Antibody mutants against ribonuclease P protein component 2

The target is ribonuclease P protein component 2 from Pyrococcus horikoshii: MMRKLKTLPPTLRDKNRYIAFEIISDGDFTKDEVKELIWKSSLEVLGETGTAIVKPWLIKFDPNTKTGIVRCDREYVEYLRFALMLVSEFNGKRLIIRTLGVSGTIKRLKRKFLAKYGWK

The starting antibody Fv, with its heavy chain (HC) and light chain (LC) each numbered sequentially, is: VH: EVQLVQSGAEVKKPGSSVKVSCKASGGTFIFSTISWVRQAPGQGLEWMGGIVVLLDFANYAQKFQGRVTITADESTSTAYMELSSLRSEDTAVYYCAREVSFNGPLRSPSWGQGTLVTVSS VL: NFMLTQPHSVSESPGKTVTISCTRSSGDIISKFVYWYQQRPGSAPTTVIYRNDKRPSGVPDRFSGSIDSSSNSASLTISGLKTEDEADYYCQSLPSSVTQWVFGGGTKLTVL

Predicted starting complex, target first:
């Protein structure tokens, strides 16, 4: 019996999910600081192997509103949200990360969860 | 203190299976990444596979794909490695190694004492 | 899908310094952490360096790890060599796109 390739599964083309988040803090943060903070949080909660599976990636951060978008693997959204929830301090600055919502596309994420912060 | 205690040595016949346990103490087990590494006599270290306990995600070296199953039991803080279709080339010391990511300073991997599995006809 | 290459053996006298190299065949060495394990004869491995350059509690500060991006390699350096340092040493890292461990072939350190 000859093995044949099947058509790709419908979800293969979109393996990502996008989390809208807000940093609540008296301090200010740059995009590079937020990138590092997300990476460190994931590493400390999930480990190097877990982080490679979850694939967190900062897409964009607005320092004026302290809101941003982070991408991850669609199967592991709740694990990244868990890691972000545990963050309380970075570079001597206290903070909380609040997740605003999750979507399969950046366009829908912005419309549903970030428009009130001036995102277009 | 993080400790890993493995099950005792085993003598197996070709074609059979072995299941080695690795009981962890110290740290919070669910935040463990547990790897299984074997060492044939006189040889180097060879990674077989591992599990990220929180994610219930097991991954295996291609050489062992289909013969190895790695699981974790949170209620007993124990990981298991089962190797099937044993051959004489599987005679080795089998180690577990654990890295705990959460609830304190980052920790280095800890190693179990090893489990000798001898496959003889 | 890469290899970590170590010298098969190195030797040096007590009190001296030795460096054990670990060269990555593809992908950048800096993209993933490098770990170093010591294995004395008849014993399980123990970790002497984790995450490139960090020492576990109880490991003497004469053990150090480093990364050299230009040669795509990691190094374990042991200064003030002692006879108890005689052991096999393994480096280990991850591929950039998968989650499996890759070990170097190991280096036998002899202290003469």
């Amino acid at each position: 019996m000859m093995r044949k390739l099947k058509t790709l599964p419908p979800t293969l083309r979109d393996k990502n999910r996008y989390i809208a988040f807000e940093i609540i803090s008296d301090g200010d943060f740059t995009k590079d600081e937020v990138k590092e903070l997300i990476w460190k949080s994931s590493l400390e909660v999930l480990g190097e192997t877990g982080t490679a599976i979850v694939k967190p990636w900062l897409i964009k951060f607005d320092p004026n509103t302290k809101t941003g978008i982070v991408r991850c693997d669609r199967e592991y959204v709740e694990y990244l949200r868990f890691a972000l929830m545990l963050v309380s301090e970075f570079n001597g600055k206290r903070l909380i990360i609040r997740t605003l919502g999750v979507s399969g596309t950046i366009k829908r994420l912005k419309r549903k969860f970030l428009a009130k912060y001036g995102w277009k | 203190e993080v400790q890993l205690v493995q099950s005792g040595a085993e003598v197996k016949k070709p074609g059979s299976s072995v299941k080695v346990s690795c009981k962890a103490s110290g740290g919070t087990f669910i935040f463990s990444t547990i790897s299984w590494v074997r060492q044939a006599p006189g040889q180097g270290l060879e990674w077989m596979g591992g599990i990220v306990v929180l994610l219930d995600f097991a991954n295996y070296a291609q050489k062992f794909q289909g013969r190895v199953t790695i699981t974790a039991d949170e209620s007993t803080s124990t990981a298991y490695m089962e190797l099937s279709s044993l051959r004489s080339e599987d005679t080795a010391v089998y180690y577990c190694a654990r890295e705990v990511s959460f609830n304190g300073p980052l920790r280095s991997p800890s190693w179990g004492q090893g489990t000798l599995v001898t496959v003889s006809s | 899908n890469f290899m970590l290459t170590q010298p098969h053996s190195v030797s040096e006298s007590p009190g001296k310094t030795v460096t054990i190299s670990c060269t990555r065949s593809s992908g950048d060495i800096i993209s993933k952490f490098v770990y170093w394990y010591q294995q004395r004869p008849g014993s399980a491995p123990t970790t002497v360096i984790y995450r490139n350059d960090k020492r576990p509690s109880g490991v003497p500060d004469r053990f150090s790890g480093s990364i050299d991006s230009s040669s795509n390699s990691a190094s374990l350096t042991i200064s003030g060599l002692k006879t108890e340092d005689e052991a096999d040493y393994y480096c280990q890292s991850l591929p950039s796109s998968v989650t499996q461990w890759v070990f170097g072939g190991g280096t036998k350190l002899t202290v003469l």

All structures and binding outcomes here are computed, not measured.

1. The first mutant changes S to H at HC position 101, F to L at HC 102 and K to S at LC 32. HC S101 hydrogen-bonds to the backbone of target V45, HC F102 contacts target E44, V45 and L86, and LC K32 grazes target E48 and A52. The predicted binding outlook is negative, so the starting design stays. The histidine bonds to the target backbone from V45 to G47, but the leucine loses a backbone bond to target E44 and contact with V45 and L86. Reduced LC packing on target L43 and I53 may also contribute.

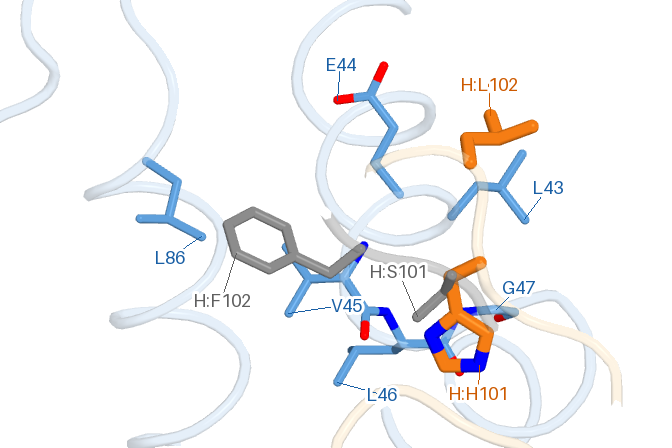
HC S101 to H and F102 to L, old side chains gray and new orange, with target L43 to G47 and L86 in blue. Here and below, any dashes link polar atoms that lie close in one sampled model; the discussion ignores those that don't recur across predictions.

2. This mutant pairs F to L at HC position 102, beside target V45 and L86, with K to F at LC 32, near target E48. Binding is predicted to weaken relative to the start. The leucine keeps the backbone bond but loses target L86, and LC F32 rests on target E48. The same LC contacts with target L43 and I53 disappear, suggesting a shared cause.

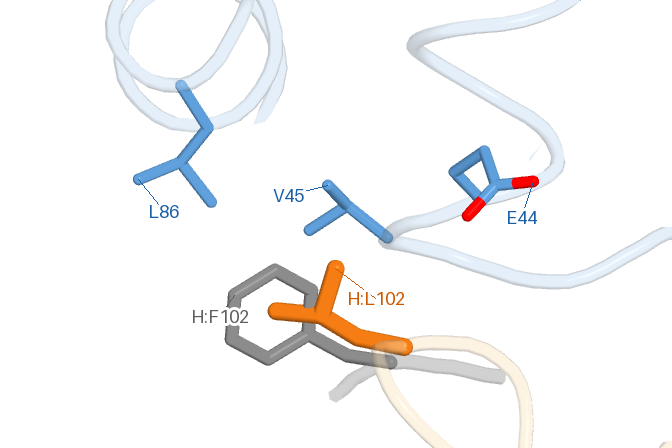
HC F102 to L, with target E44, V45 and L86.

3. Next come F to K at HC position 57, S to H at HC 101 and T to V at LC 99. HC F57 touches target I53, HC S101 bonds to target V45, and LC T99 touches target T49 and I53. With these introduced, predicted affinity rises sharply, and all three carry forward. The lysine retains target I53, the histidine bonds to the target backbone at V45 and G47, and the valine adds target A52. LC Y35 also gains a hydrogen bond to target E48. Better backbone bonding and nonpolar packing plausibly share the credit.

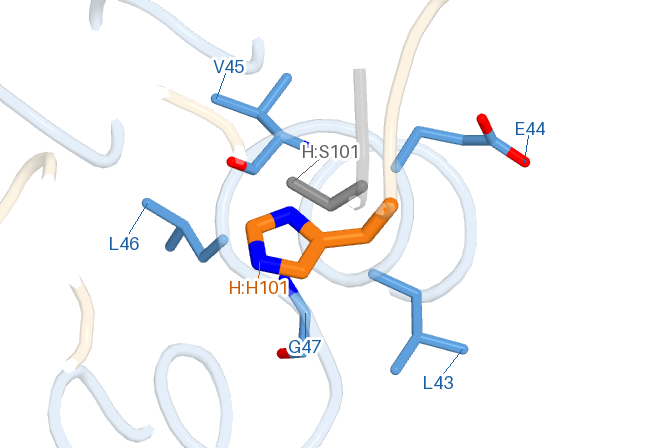
HC S101 to H, with target L43 to G47.

4. H to N at HC position 101 replaces the CDR-H3 ring that bonds to target V45 and G47. In the model, this appears to compromise binding. Asparagine still lies against target L46 and G47, but makes only a backbone-to-backbone bond with V45. Histidine probably suits this site because its side chain reaches the target's main chain.

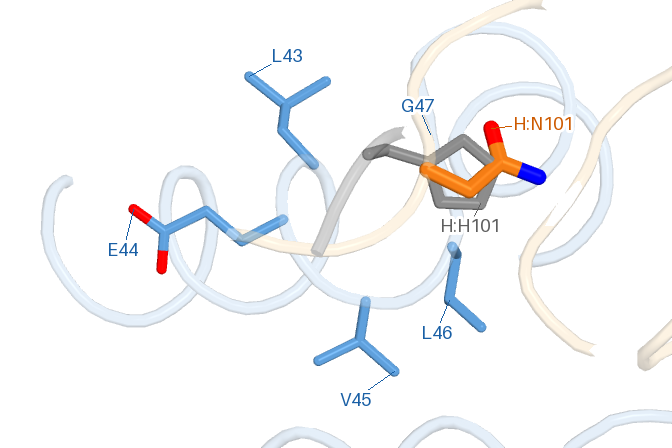
HC H101 to N, with target L43 to G47.

5. This mutant combines F to L at HC position 102, R to Y at HC 107 and K to F at LC 32. HC F102 contacts target E44, HC R107 forms a salt bridge with it, and LC K32 skims target E48 and A52. The predicted outlook is neutral, and the best design so far stands. Leucine preserves the backbone bond, while tyrosine gives up the salt bridge. New packing, including LC F32 on target E48, may compensate.

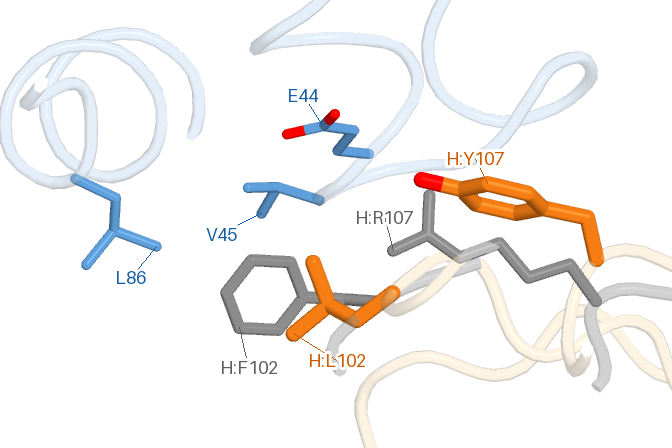
HC F102 to L and R107 to Y, with target E44, V45 and L86.

6. Now F to L at HC position 102 and R to Y at HC 107, both at target E44, come without the LC mutation. Predicted binding is about unchanged from the best design so far, which stays. Leucine holds target E44, and tyrosine makes no lasting contact. Neither the salt bridge nor the previous mutant's LC F32 seems to count for much.

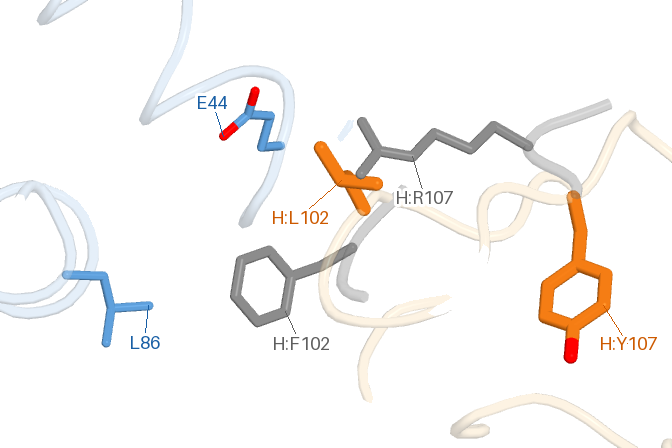
HC F102 to L and R107 to Y, with target E44 and L86.

7. The mutations are L to V at HC position 55, F to Y at HC 102 and Y to I at LC 35. HC L55 touches target I53, Y76 and Y79, while HC F102 and LC Y35 bond to target E44 and E48, respectively. With these introduced, predicted affinity falls steeply. The shorter valine loses target I53, the tyrosine shifts to target K40 and L43, and the isoleucine loses contact. HC H101 also loses both bonds to the target backbone, so the damage probably reflects a widely disrupted network.

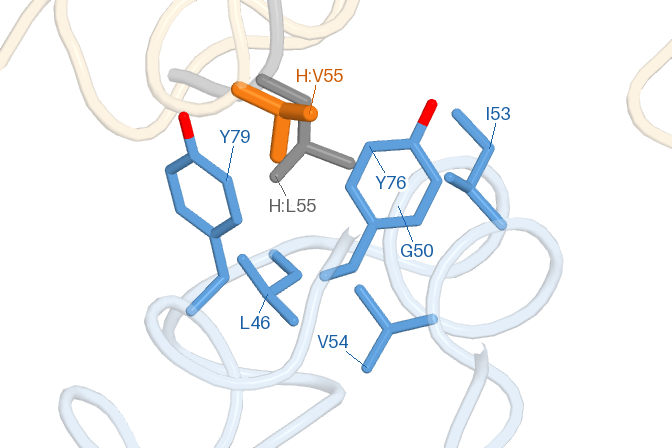
HC L55 to V, with target I53, Y76, Y79 and their neighbors.

8. T to Y at HC position 33 enlarges a CDR-H1 residue that only brushes target L46 and T49. It appears to compromise modelled binding severely. Tyrosine settles against target T49, but the bonds from HC H101 to target V45 and LC Y35 to target E48 vanish. The bulky ring likely pushes the interface out of register.

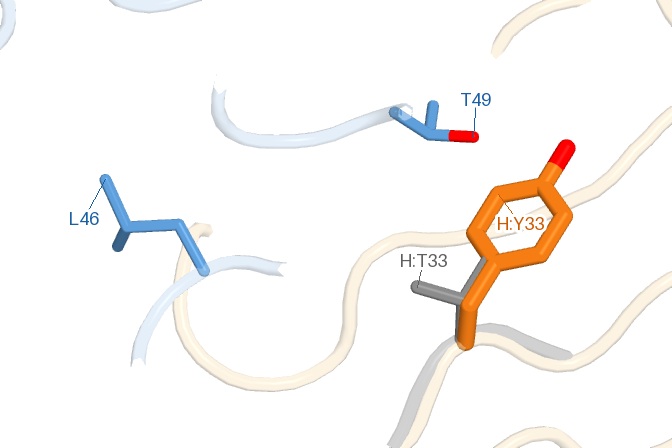
HC T33 to Y, with target L46 and T49.

9. This mutant changes H to R at HC position 101, F to K at LC 33 and V to I at LC 99. On the target, the histidine holds V45 to G47, the phenylalanine covers L43 and E48, and the valine covers T49, A52 and I53. The predicted outlook is strongly negative. No reliable bound arrangement emerges, so contacts cannot explain the loss or assign it to one mutation.

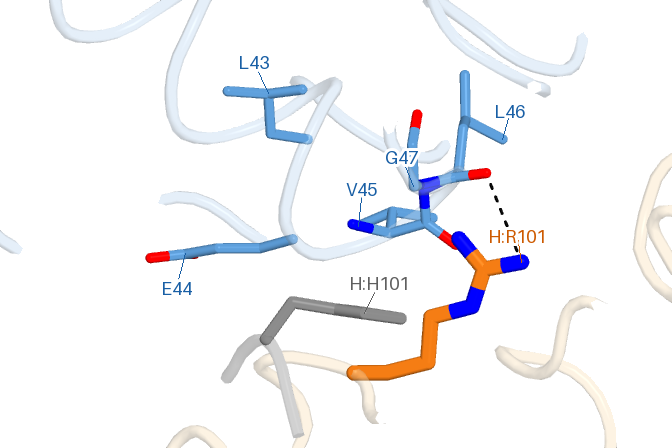
HC H101 to R, with target L43 to G47.

10. F to L at HC position 102, against target E44, now accompanies P to D at LC 95, which has no lasting target contact. Binding is predicted to improve, and both mutations join the best design so far. Leucine keeps its hold on target E44, the aspartate stays off the target, and LC W101 gains packing on target E48. Replacing a rigid proline may let CDR-L3 settle differently, though that mutation is not tested alone.

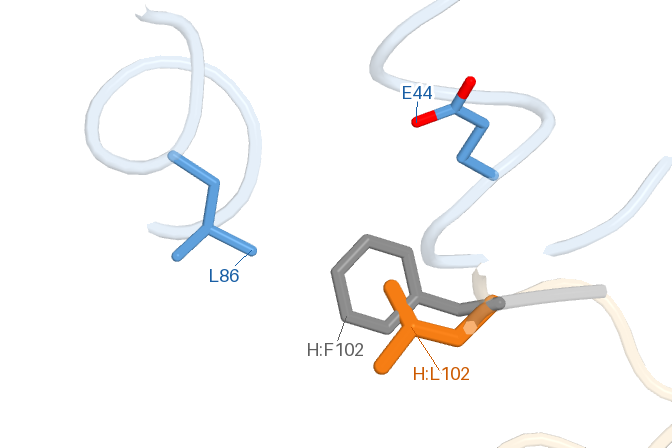
HC F102 to L, with target E44 and L86.

11. Next are N to A at HC position 103, R to L at HC 107 and K to S at LC 32. Neither HC residue now has a steady target contact, and LC K32 grazes target E48. With these introduced, predicted affinity holds about steady, and none is kept. Alanine gains target E44 while HC L55 loses target L46, apparently minor changes.

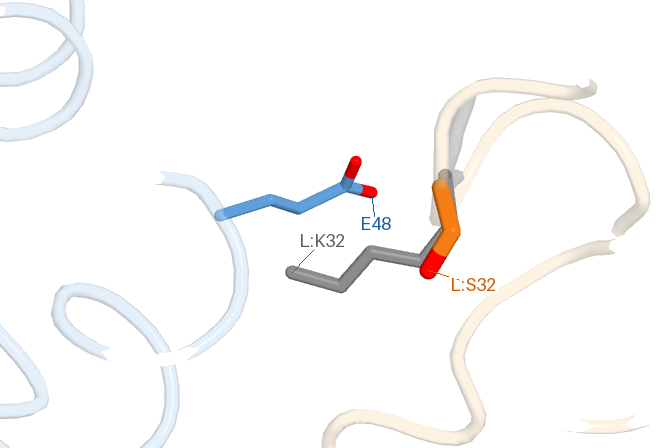
LC K32 to S, with target E48.

12. This mutant changes F to W at HC position 31, V to L at HC 52 and L to I at HC 54. On the target, the phenylalanine brushes V45 and F82, the valine sits on T49 and G50, and the leucine meets Y79. The combination appears to weaken modelled binding. Tryptophan packs more closely and isoleucine adds a backbone bond to target Y79, but HC L52 makes only faint contact and HC H101 loses its bond to target V45. The larger side chains may disturb a close fit.

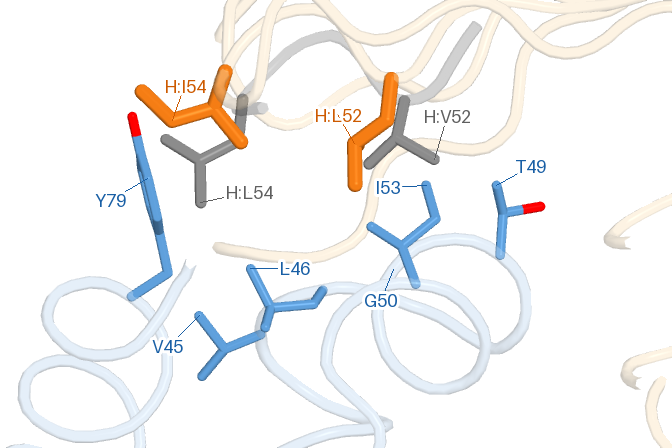
HC L54 to I and V52 to L, with target T49, G50, Y79 and their neighbors.

13. K to S at LC position 32, where lysine grazes target E48, now comes alone. The predicted outlook is slightly positive, and the mutation is kept. Serine touches target E48 just as lightly, and HC L55 loses target L46, so the contacts do not explain this small gain.

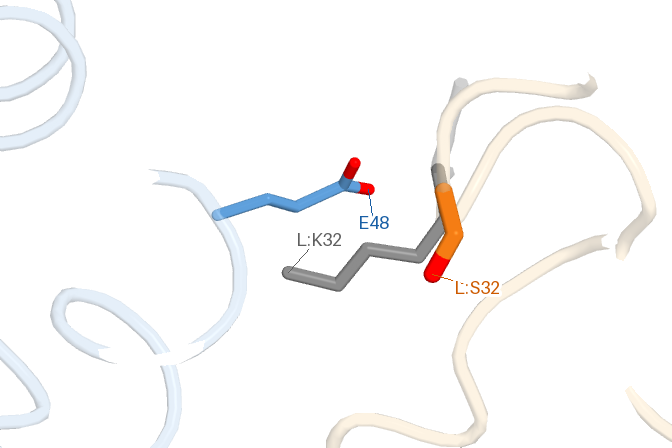
LC K32 to S, with target E48.

14. This mutant changes K to V at HC position 57, R to Y at HC 107 and S to M at LC 96. The old residues touch target I53, E44 and, faintly, A52, respectively. Predicted binding is about unchanged, so none is kept. Valine moves to target Y76, tyrosine loses contact, and methionine reaches target W39 and A52. Backbone bonding to target E44 passes from HC L102 to HC N103 and G104, so gains and losses may cancel.

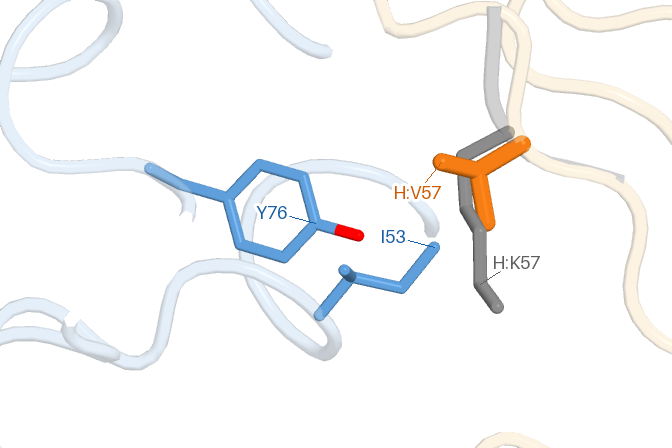
HC K57 to V, with target I53 and Y76.

The overall best is mutant 13, carrying HC K57, H101 and L102 with LC S32, D95 and V99. It has a confidently modelled interface and is predicted to bind far better than the start: VH: EVQLVQSGAEVKKPGSSVKVSCKASGGTFIFSTISWVRQAPGQGLEWMGGIVVLLDKANYAQKFQGRVTITADESTSTAYMELSSLRSEDTAVYYCAREVHLNGPLRSPSWGQGTLVTVSS VL: NFMLTQPHSVSESPGKTVTISCTRSSGDIISSFVYWYQQRPGSAPTTVIYRNDKRPSGVPDRFSGSIDSSSNSASLTISGLKTEDEADYYCQSLDSSVVQWVFGGGTKLTVL

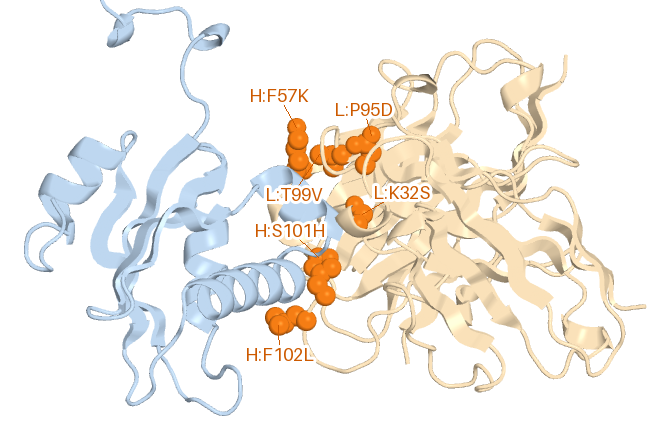
The final complex, target pale blue and binder pale orange, with side chains that differ from the start as orange spheres.

The predictions favor a binder that grips the largely helical target stretch from L43 to I53. At its center, they favor histidine at HC 101 for bonding to the target backbone, with aromatic LC F33, Y35 and W101 around target E48. Nonpolar side chains supply the surrounding packing: HC F31 on target F82, HC V52 on target T49 and G50, HC L54 and L55 on target Y79, and LC V99 on target A52 and I53.

HC 102 bonds to target E44 through its backbone and accepts leucine in the later designs, while serine is slightly preferred to lysine at LC 32. A salt bridge from HC 107 appears dispensable. The predictions disfavor bulky tyrosine at HC 33, asparagine at HC 101, and combinations that add peripheral contact at the expense of the central hydrogen bonds.